Nanobody recognition of a rhodanese-related sulfurtransferase

Target, a rhodanese-related sulfurtransferase from Eubacteriales (possibly a single domain): MDQIEWLEKWYQKTCNGHREHFYGIEIGTLDNPGWYINIDLRETQYESLKMDEIKKEGDCDWMRCVISDGIFKGVGDCLKLKEIIQVFKPANKKSIGN

Starting nanobody, numbered sequentially rather than by an antibody scheme: EVQLLESGGGLVQAGDSLRLSCAASGRTFSTYSMGWFRQAPGKEREFVAAITWFGGNTYYADSVKGRFTISRDNAKNTVYLQMNSLKPEDTAIYYCAAKDLFNPRPAYSEEGYKYWGQGTQVTVSS

A model of the two together, with the target as the first chain:
């Protein structure tokens, strides 16, 4: 299973003809160095998603992920892009109860 | 939310050294990168130095490389700027600033820094 393919399908599933003109997914690099991923959840079925903050605080092995103001925010070192998506996947399943 | 308080400014002679301190207070859920900026009379505020919370990476403006050293004491939640070989051109108000780890703006860009101290004056006479 490809994490990029999963994220592509998640994005397709959350498009509703309206929200994708205002909100989206942003991926880029940090000058720390590292990666960031912001996934806006507003106007999706995941808008109320909650998660406990994920922390890894090693010098060469760091990552943090939170949900704040309806946005999943992940940051990590140069080798964390895939792992940040892996954090988002399980958090997504937990919110779909009820 | 972070409150920042600079100290250590003053009047010194060219060639002297001075150490600025920035105490951060307030409870936060995230680690901040810390930066020093300065504004001379009649000039725009400019980047001086920054330090990350993890990895200990430091960044310096070209005009201060080799003369200034940024450091942090995590136990005291305090950032320092050691300024050696001071020149009249270093005369400015020096500001401490904090940037959220999740903010992707570069360390030299003041737009990425959400919290700012009130500044401390450094005056270097010739």
């Amino acid at each position: 299973m490809d994490q990029i393919e999963w994220l592509e399908k998640w994005y397709q599933k959350t498009c509703n003809g309206h929200r994708e003109h205002f909100y989206g997914i942003e991926i880029g690099t940090l000058d720390n160095p590292g990666w960031y991923i912001n996934i806006d959840l507003r106007e999706t079925q995941y808008e109320s998603l909650k998660m406990d903050e994920i922390k890894k605080e090693g010098d060469c092995d760091w990552m943090r992920c939170v949900i704040s103001d309806g946005i999943f925010k992940g940051v990590g070192d140069c080798l964390k892009l895939k792992e940040i998506i892996q954090v988002f996947k399980p958090a997504n399943k937990k919110s779909i109860g009820n | 939310e972070v409150q920042l308080l600079e100290s250590g400014g003053g009047l010194v002679q060219a060639g002297d050294s001075l150490r600025l301190s920035c105490a951060a207070s307030g409870r936060t859920f995230s680690t901040y990168s810390m930066g020093w900026f300065r504004q001379a009379p009649g000039k725009e505020r400019e980047f001086v130095a920054a330090i990350t919370w993890f990895g200990g990476n430091t960044y310096y403006a070209d005009s201060v490389k080799g003369r200034f050293t940024i450091s942090r004491d995590n136990a005291k939640n305090t950032v320092y700027l050691q300024m050696n070989s001071l020149k009249p051109e270093d005369t400015a108000i020096y500001y401490c600033a904090a940037k959220d780890l999740f903010n992707p703006r570069p360390a030299y860009s003041e737009e990425g820094y959400k919290y700012w101290g009130q500044g401390t004056q450094v005056t270097v006479s010739s």

All structures and binding outcomes described here were predicted, and none was measured.

1. The starting nanobody, the first reference, received F54M in CDR2 and L101D and P104H in CDR3. It ranked about the same and was not replaced. M54 kept the contact with target W62 and added E57, while H104 lay against target Y36 as proline had. D101 gave up leucine's packing on target R64 and only grazed V75.

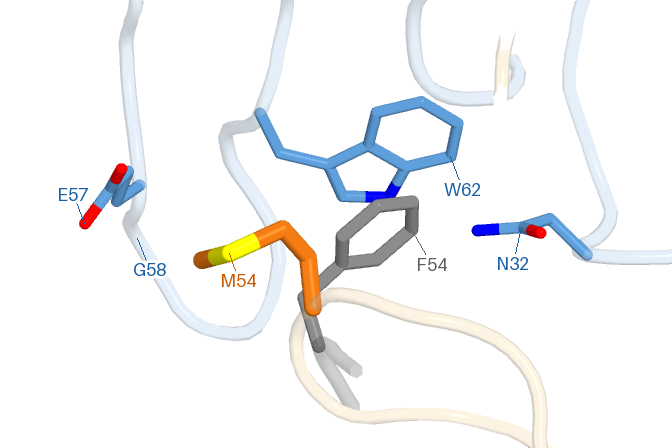
F54M near target E57 and W62, with the old side chain gray, the new one orange and target residues blue. Only one of the repeated predictions is pictured each time, with dashes for its possible hydrogen bonds; the discussion ignores those that don't recur across predictions.

2. F29S in CDR1, with F54W and G55R in CDR2, was expected to reduce affinity. Binder F29 had no stable target contact, F54 had rested on target W62, and G55 had brushed D59. The variant could not be placed reliably on the target, so contacts offered no explanation.

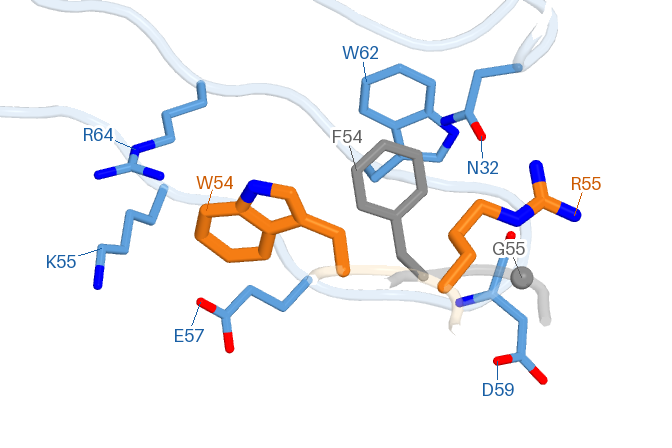
F54W and G55R near target E57, D59 and W62.

3. With F102Y, P106R and A107S in CDR3, the modelled interaction got stronger, and this design became the reference. Y102 preserved the ring's packing on target R64, V66, K73 and V75 and added a hydrogen bond to E53. R106 bonded to target T29 and packed on D31, which proline had only skimmed. S107 supplemented its backbone bond to target D31 with a side-chain bond. Each replacement added a polar contact, so none could be credited alone.

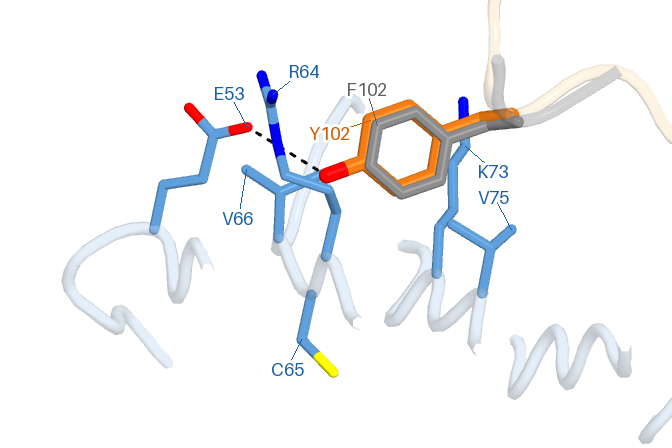
F102Y among target E53, R64, V66, K73 and V75.

4. N57T in CDR2 and P104T in CDR3 were expected to enhance affinity and were carried forward. Binder T57 retained the hydrogen bond to the backbone of target N32. T104 packed on target L30 as well as Y36, perhaps fitting those strand residues more closely than proline.

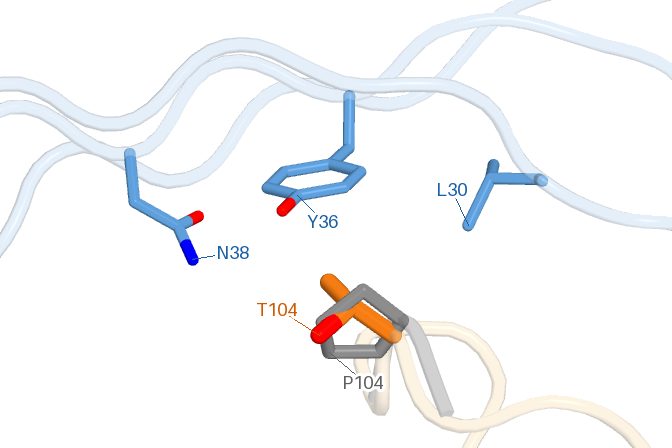
P104T beside target L30 and Y36.

5. S33N in CDR1, with L101V and N103D in CDR3, came out ahead in the prediction and gave the next reference. Locally, little changed: N33 came just within reach of target N32, V101 still packed on R64, and D103 still grazed L30. Elsewhere, binder S30 gained a backbone hydrogen bond to target R64, and Y102 bonded to the backbone of C65. Binder W53 moved from target W62 to E57, and R106 lost its bond to T29. The benefit may have come from the loops settling differently.

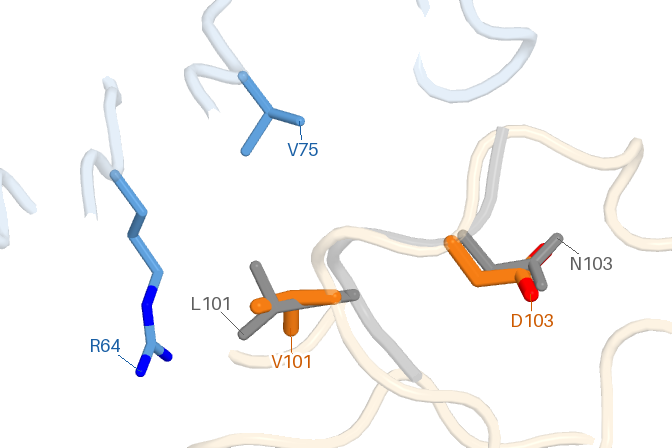
L101V and N103D, with target R64 and V75.

6. Y102N, T104I and S107T gave a design expected to be a much weaker binder. N102 hydrogen-bonded to target R64 and K73, but lost the bonds to E53 and C65 and packed only on V75. I104 and T107 kept their predecessors' contacts, while binder T52 and T57 stopped packing on target N32. New polar bonds apparently could not substitute for a broad aromatic face.

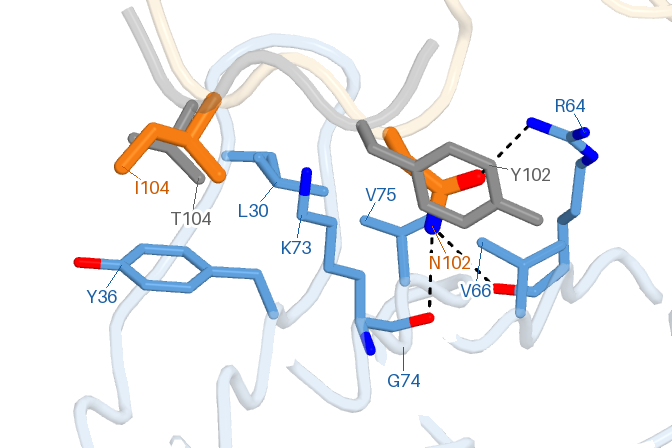
Y102N and T104I near target L30, Y36, R64, K73 and V75.

7. W53F in CDR2, with T104V and S107R, ranked worse. F53 added target W62 to the existing contacts with E57 and R64, and V104 packed as threonine had. R107 leaned on target D31 and kept the backbone bond, but lost serine's side-chain bond, one possible cost.

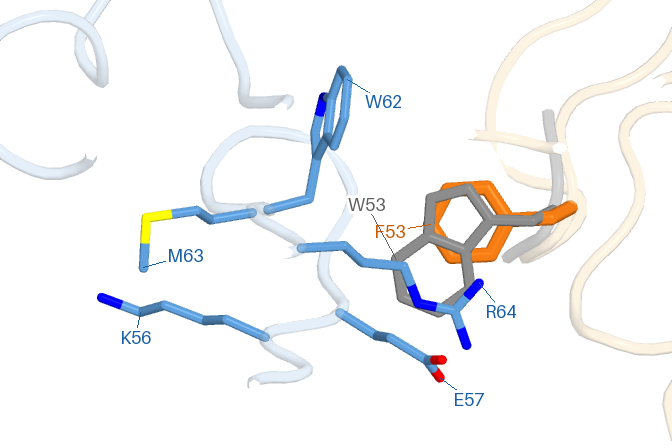
W53F beside target E57, W62 and R64.

8. N33D in CDR1 and Y108H in CDR3 weakened the modelled interaction. Before and after, these positions only brushed target N32 and D31, respectively, so the contacts did not explain the decline.

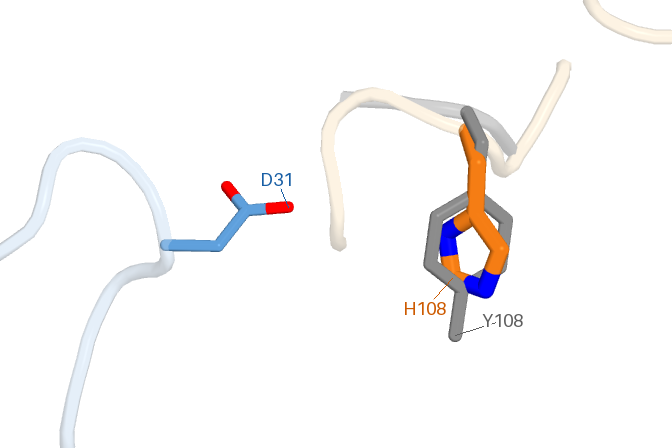
Y108H beside target D31.

9. The pair V101F and S107R came out behind in the prediction. F101 spread from target R64 onto V66 and V75, and R107 formed a salt bridge with D31. However, binder Y102 lost its packing on R64 and its bonds to E53 and C65. The second ring may have competed with tyrosine for the same surface.

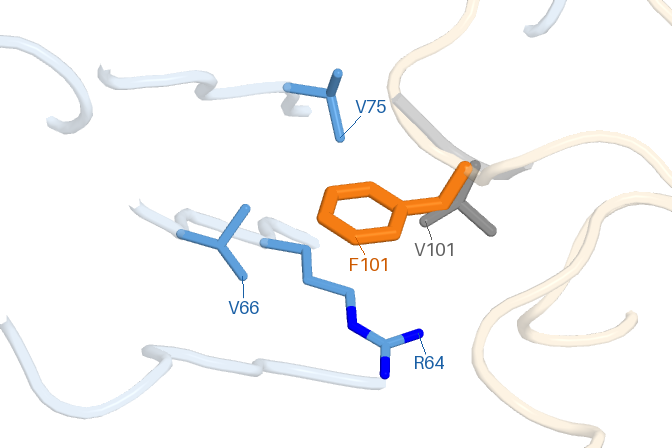
V101F against target R64, V66 and V75.

10. S30T and T31D in CDR1 produced a design expected to be a stronger binder, which became the reference. T30 kept the backbone bond to target R64 and added a hydrogen bond to K55. Binder D31 formed a salt bridge with R64, which threonine had scarcely reached. These pairings with basic residues seemed to outweigh the new carboxylate's proximity to acidic target E53.

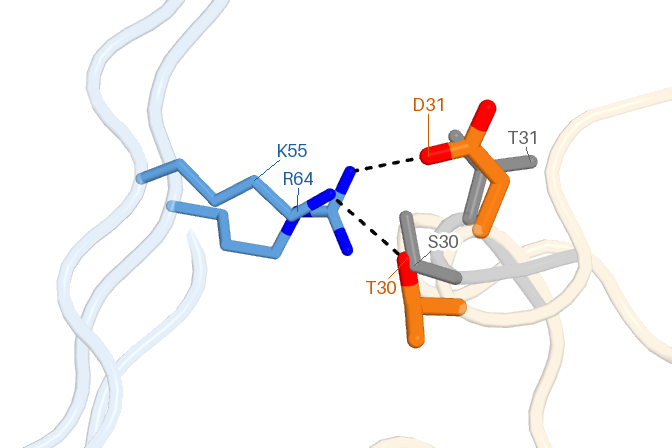
S30T and T31D beside target K55 and R64.

11. Y59H in CDR2 and V101I left predicted affinity essentially unchanged, and the reference stood. H59 kept tyrosine's packing and hydrogen bond at target D31 but lost both at N32. I101 packed on target R64 just as valine had.

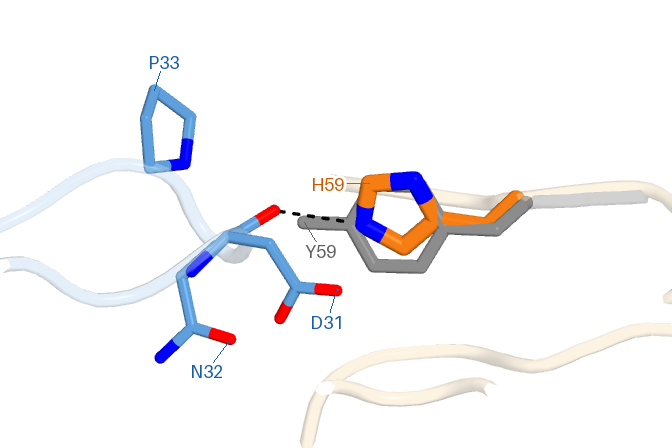
Y59H beside target D31 and N32.

12. With T52S in CDR2 and Y102L, the design ranked worse. S52 only grazed target N32, where threonine had packed. L102 lost both of tyrosine's hydrogen bonds and retained only target V75 as a partner. Both replacements shrank the contact area, and either could have contributed.

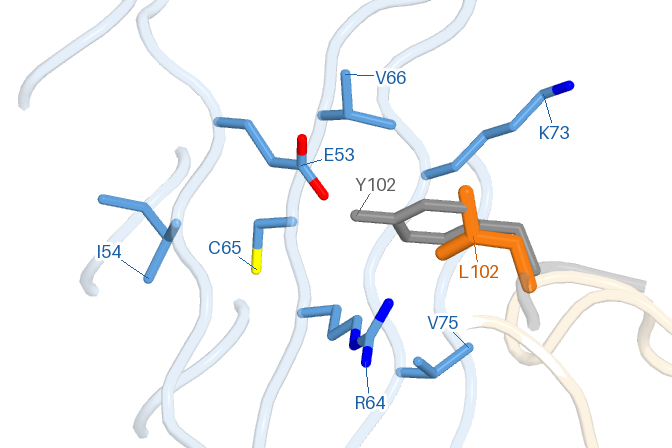
Y102L near target E53, R64, V66, K73 and V75.

13. V101F, T104M and R106N were expected to reduce affinity sharply. F101 again reached target V66 and V75, and binder Y102 again lost its bond to E53. M104 left target Y36 for L30, N32, W62 and V75. The shorter N106 lost arginine's packing on target D31 and the bond it had regained to T29, at the backbone. The added bulk probably rearranged CDR3.

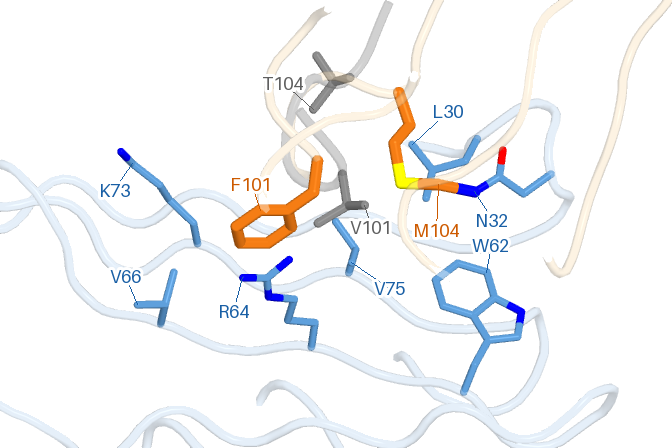
T104M and V101F near target L30, N32, W62, V66 and V75.

14. N33E and D103H fell far behind in the prediction. E33 still only brushed target N32, and H103 lost aspartate's marginal contact with L30. Such small contact changes did not account for the size of the drop.

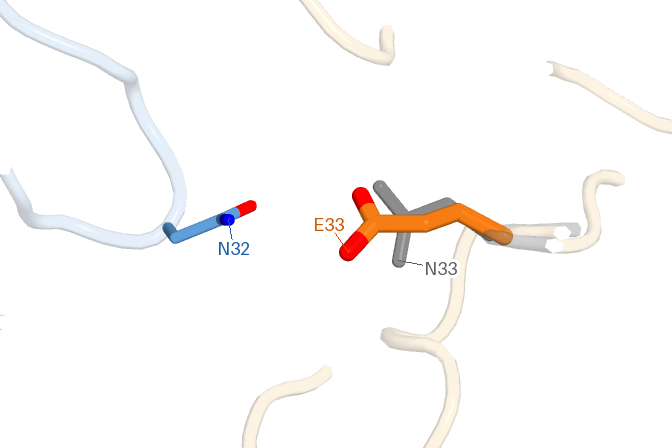
N33E beside target N32.

15. After Y102R, T104R and S107F, the modelled interaction got much weaker. R102 formed a salt bridge with target E53, but lost the bond to C65 and brought positive charge close to R64. R104 still packed on target Y36. F107 traded the side-chain bond to target D31 for packing on D31 and N32, while binder T52 and T57 lost their packing on N32. Charge repulsion and crowding were both plausible causes.

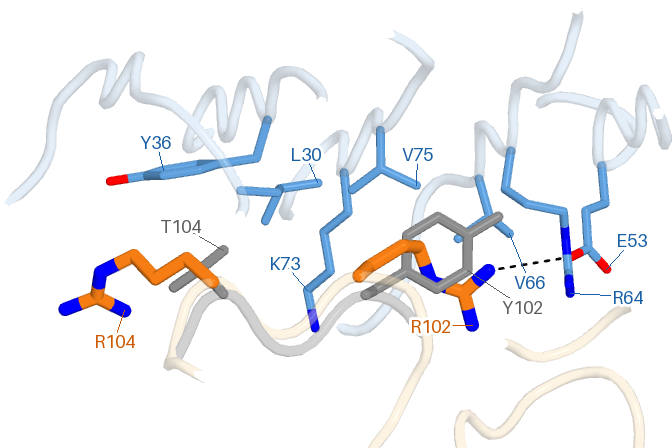
Y102R and T104R near target Y36, E53, R64 and K73.

16. The combination of Y102I, T104I and R106N ranked far worse. I102 reached most of tyrosine's packing partners but made neither hydrogen bond. I104 added target L30, whereas N106 again let go of T29 and only skimmed D31. Aliphatic packing apparently did not repay these losses.

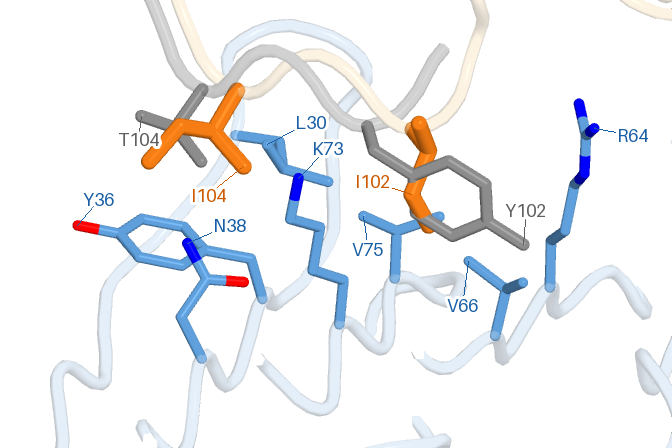
Y102I and T104I near target L30, Y36, V66 and V75.

17. Y59H, Y102L and T104G were expected to make a far weaker binder. H59 again lost target N32. L102 packed on target V66, K73 and V75 but lost R64, C65 and E53, and G104 had no side chain to rest on Y36. Since H59 had been tolerated in step 11, the CDR3 replacements were the likelier causes.

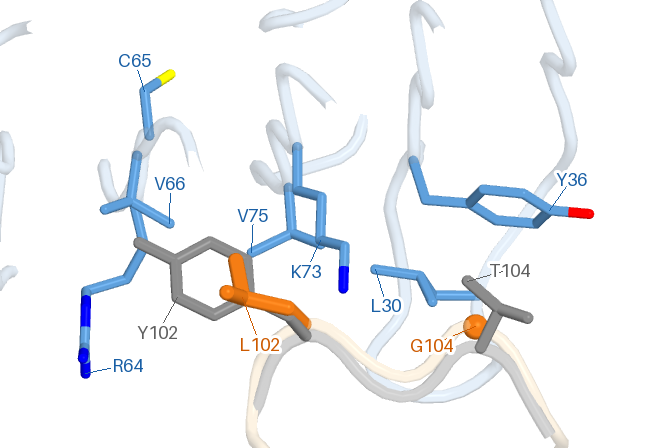
Y102L and T104G near target Y36, V66, K73 and V75.

18. T30S, Y102F and R106D weakened the modelled interaction. S30 kept both of threonine's bonds, and F102 kept tyrosine's packing without its hydrogen bonds. D106 gave up arginine's contacts and set a negative charge beside target D31, a likely source of repulsion. Binder T52 and T57 also lost their packing on target N32.

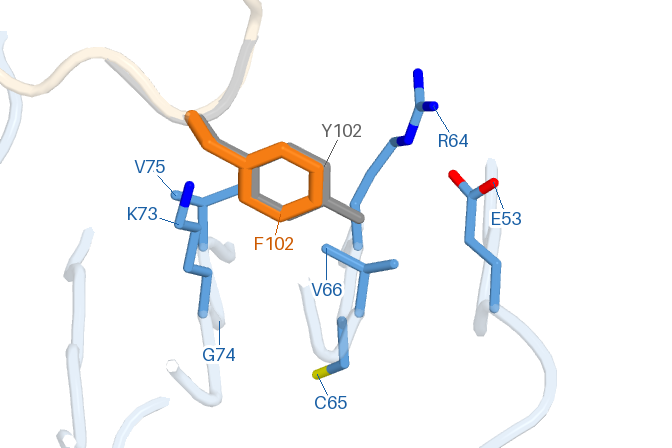
Y102F among target E53, R64, V66, K73 and V75.

19. Y102F with T104P ranked level with the reference, which was retained. F102 again kept the packing but neither hydrogen bond, and P104 rested on target Y36 like threonine. This suggested that the ring mattered more than the hydroxyl, and that R106D was the main liability in step 18.

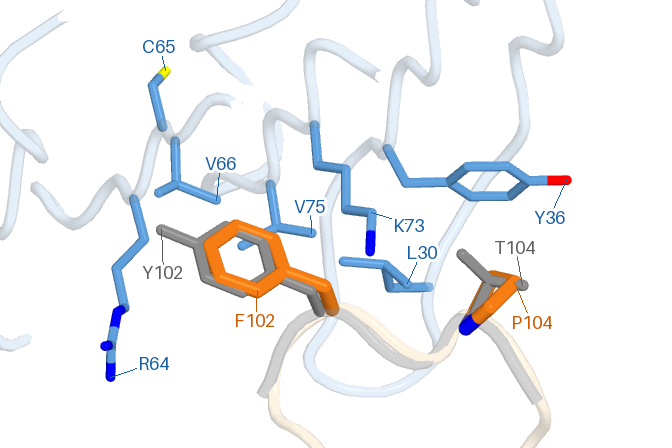
Y102F and T104P near target Y36, R64, V66 and V75.

The best design was the reference from step 10, carrying S30T, T31D, S33N, N57T, L101V, F102Y, N103D, P104T, P106R and A107S. It ranked far better than the start, and its interface was predicted with confidence.

Final sequence: EVQLLESGGGLVQAGDSLRLSCAASGRTFTDYNMGWFRQAPGKEREFVAAITWFGGTTYYADSVKGRFTISRDNAKNTVYLQMNSLKPEDTAIYYCAAKDVYDTRRSYSEEGYKYWGQGTQVTVSS

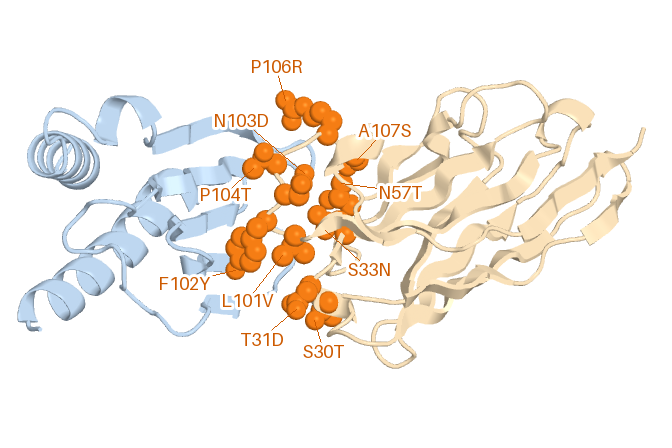
The final complex, with the target pale blue, the binder pale orange and side chains that differ from the start as orange spheres.

The predictions favored an aromatic ring, tyrosine or phenylalanine, at binder position 102, lying across target R64, C65, V66, K73 and V75. Beside it, they favored valine or isoleucine at 101 against target R64, and compact threonine or proline at 104 against Y36. Acidic target D31 was best served by binder R106 and the small hydroxyl side chain of S107. In CDR1, a hydroxyl at 30 and aspartate at 31 complemented target K55 and R64. In CDR2, T52, T57 and Y59 held the target's D31–N32 loop, while aromatic W53 and F54 together covered target E57, W62 and R64.

Designs fared worse in the predictions when they had a non-aromatic residue at binder position 102, phenylalanine at 101, asparagine or aspartate at 106, anything larger than serine at 107, or an acidic residue at 33. These replacements always came with others, so their individual costs remained inferences.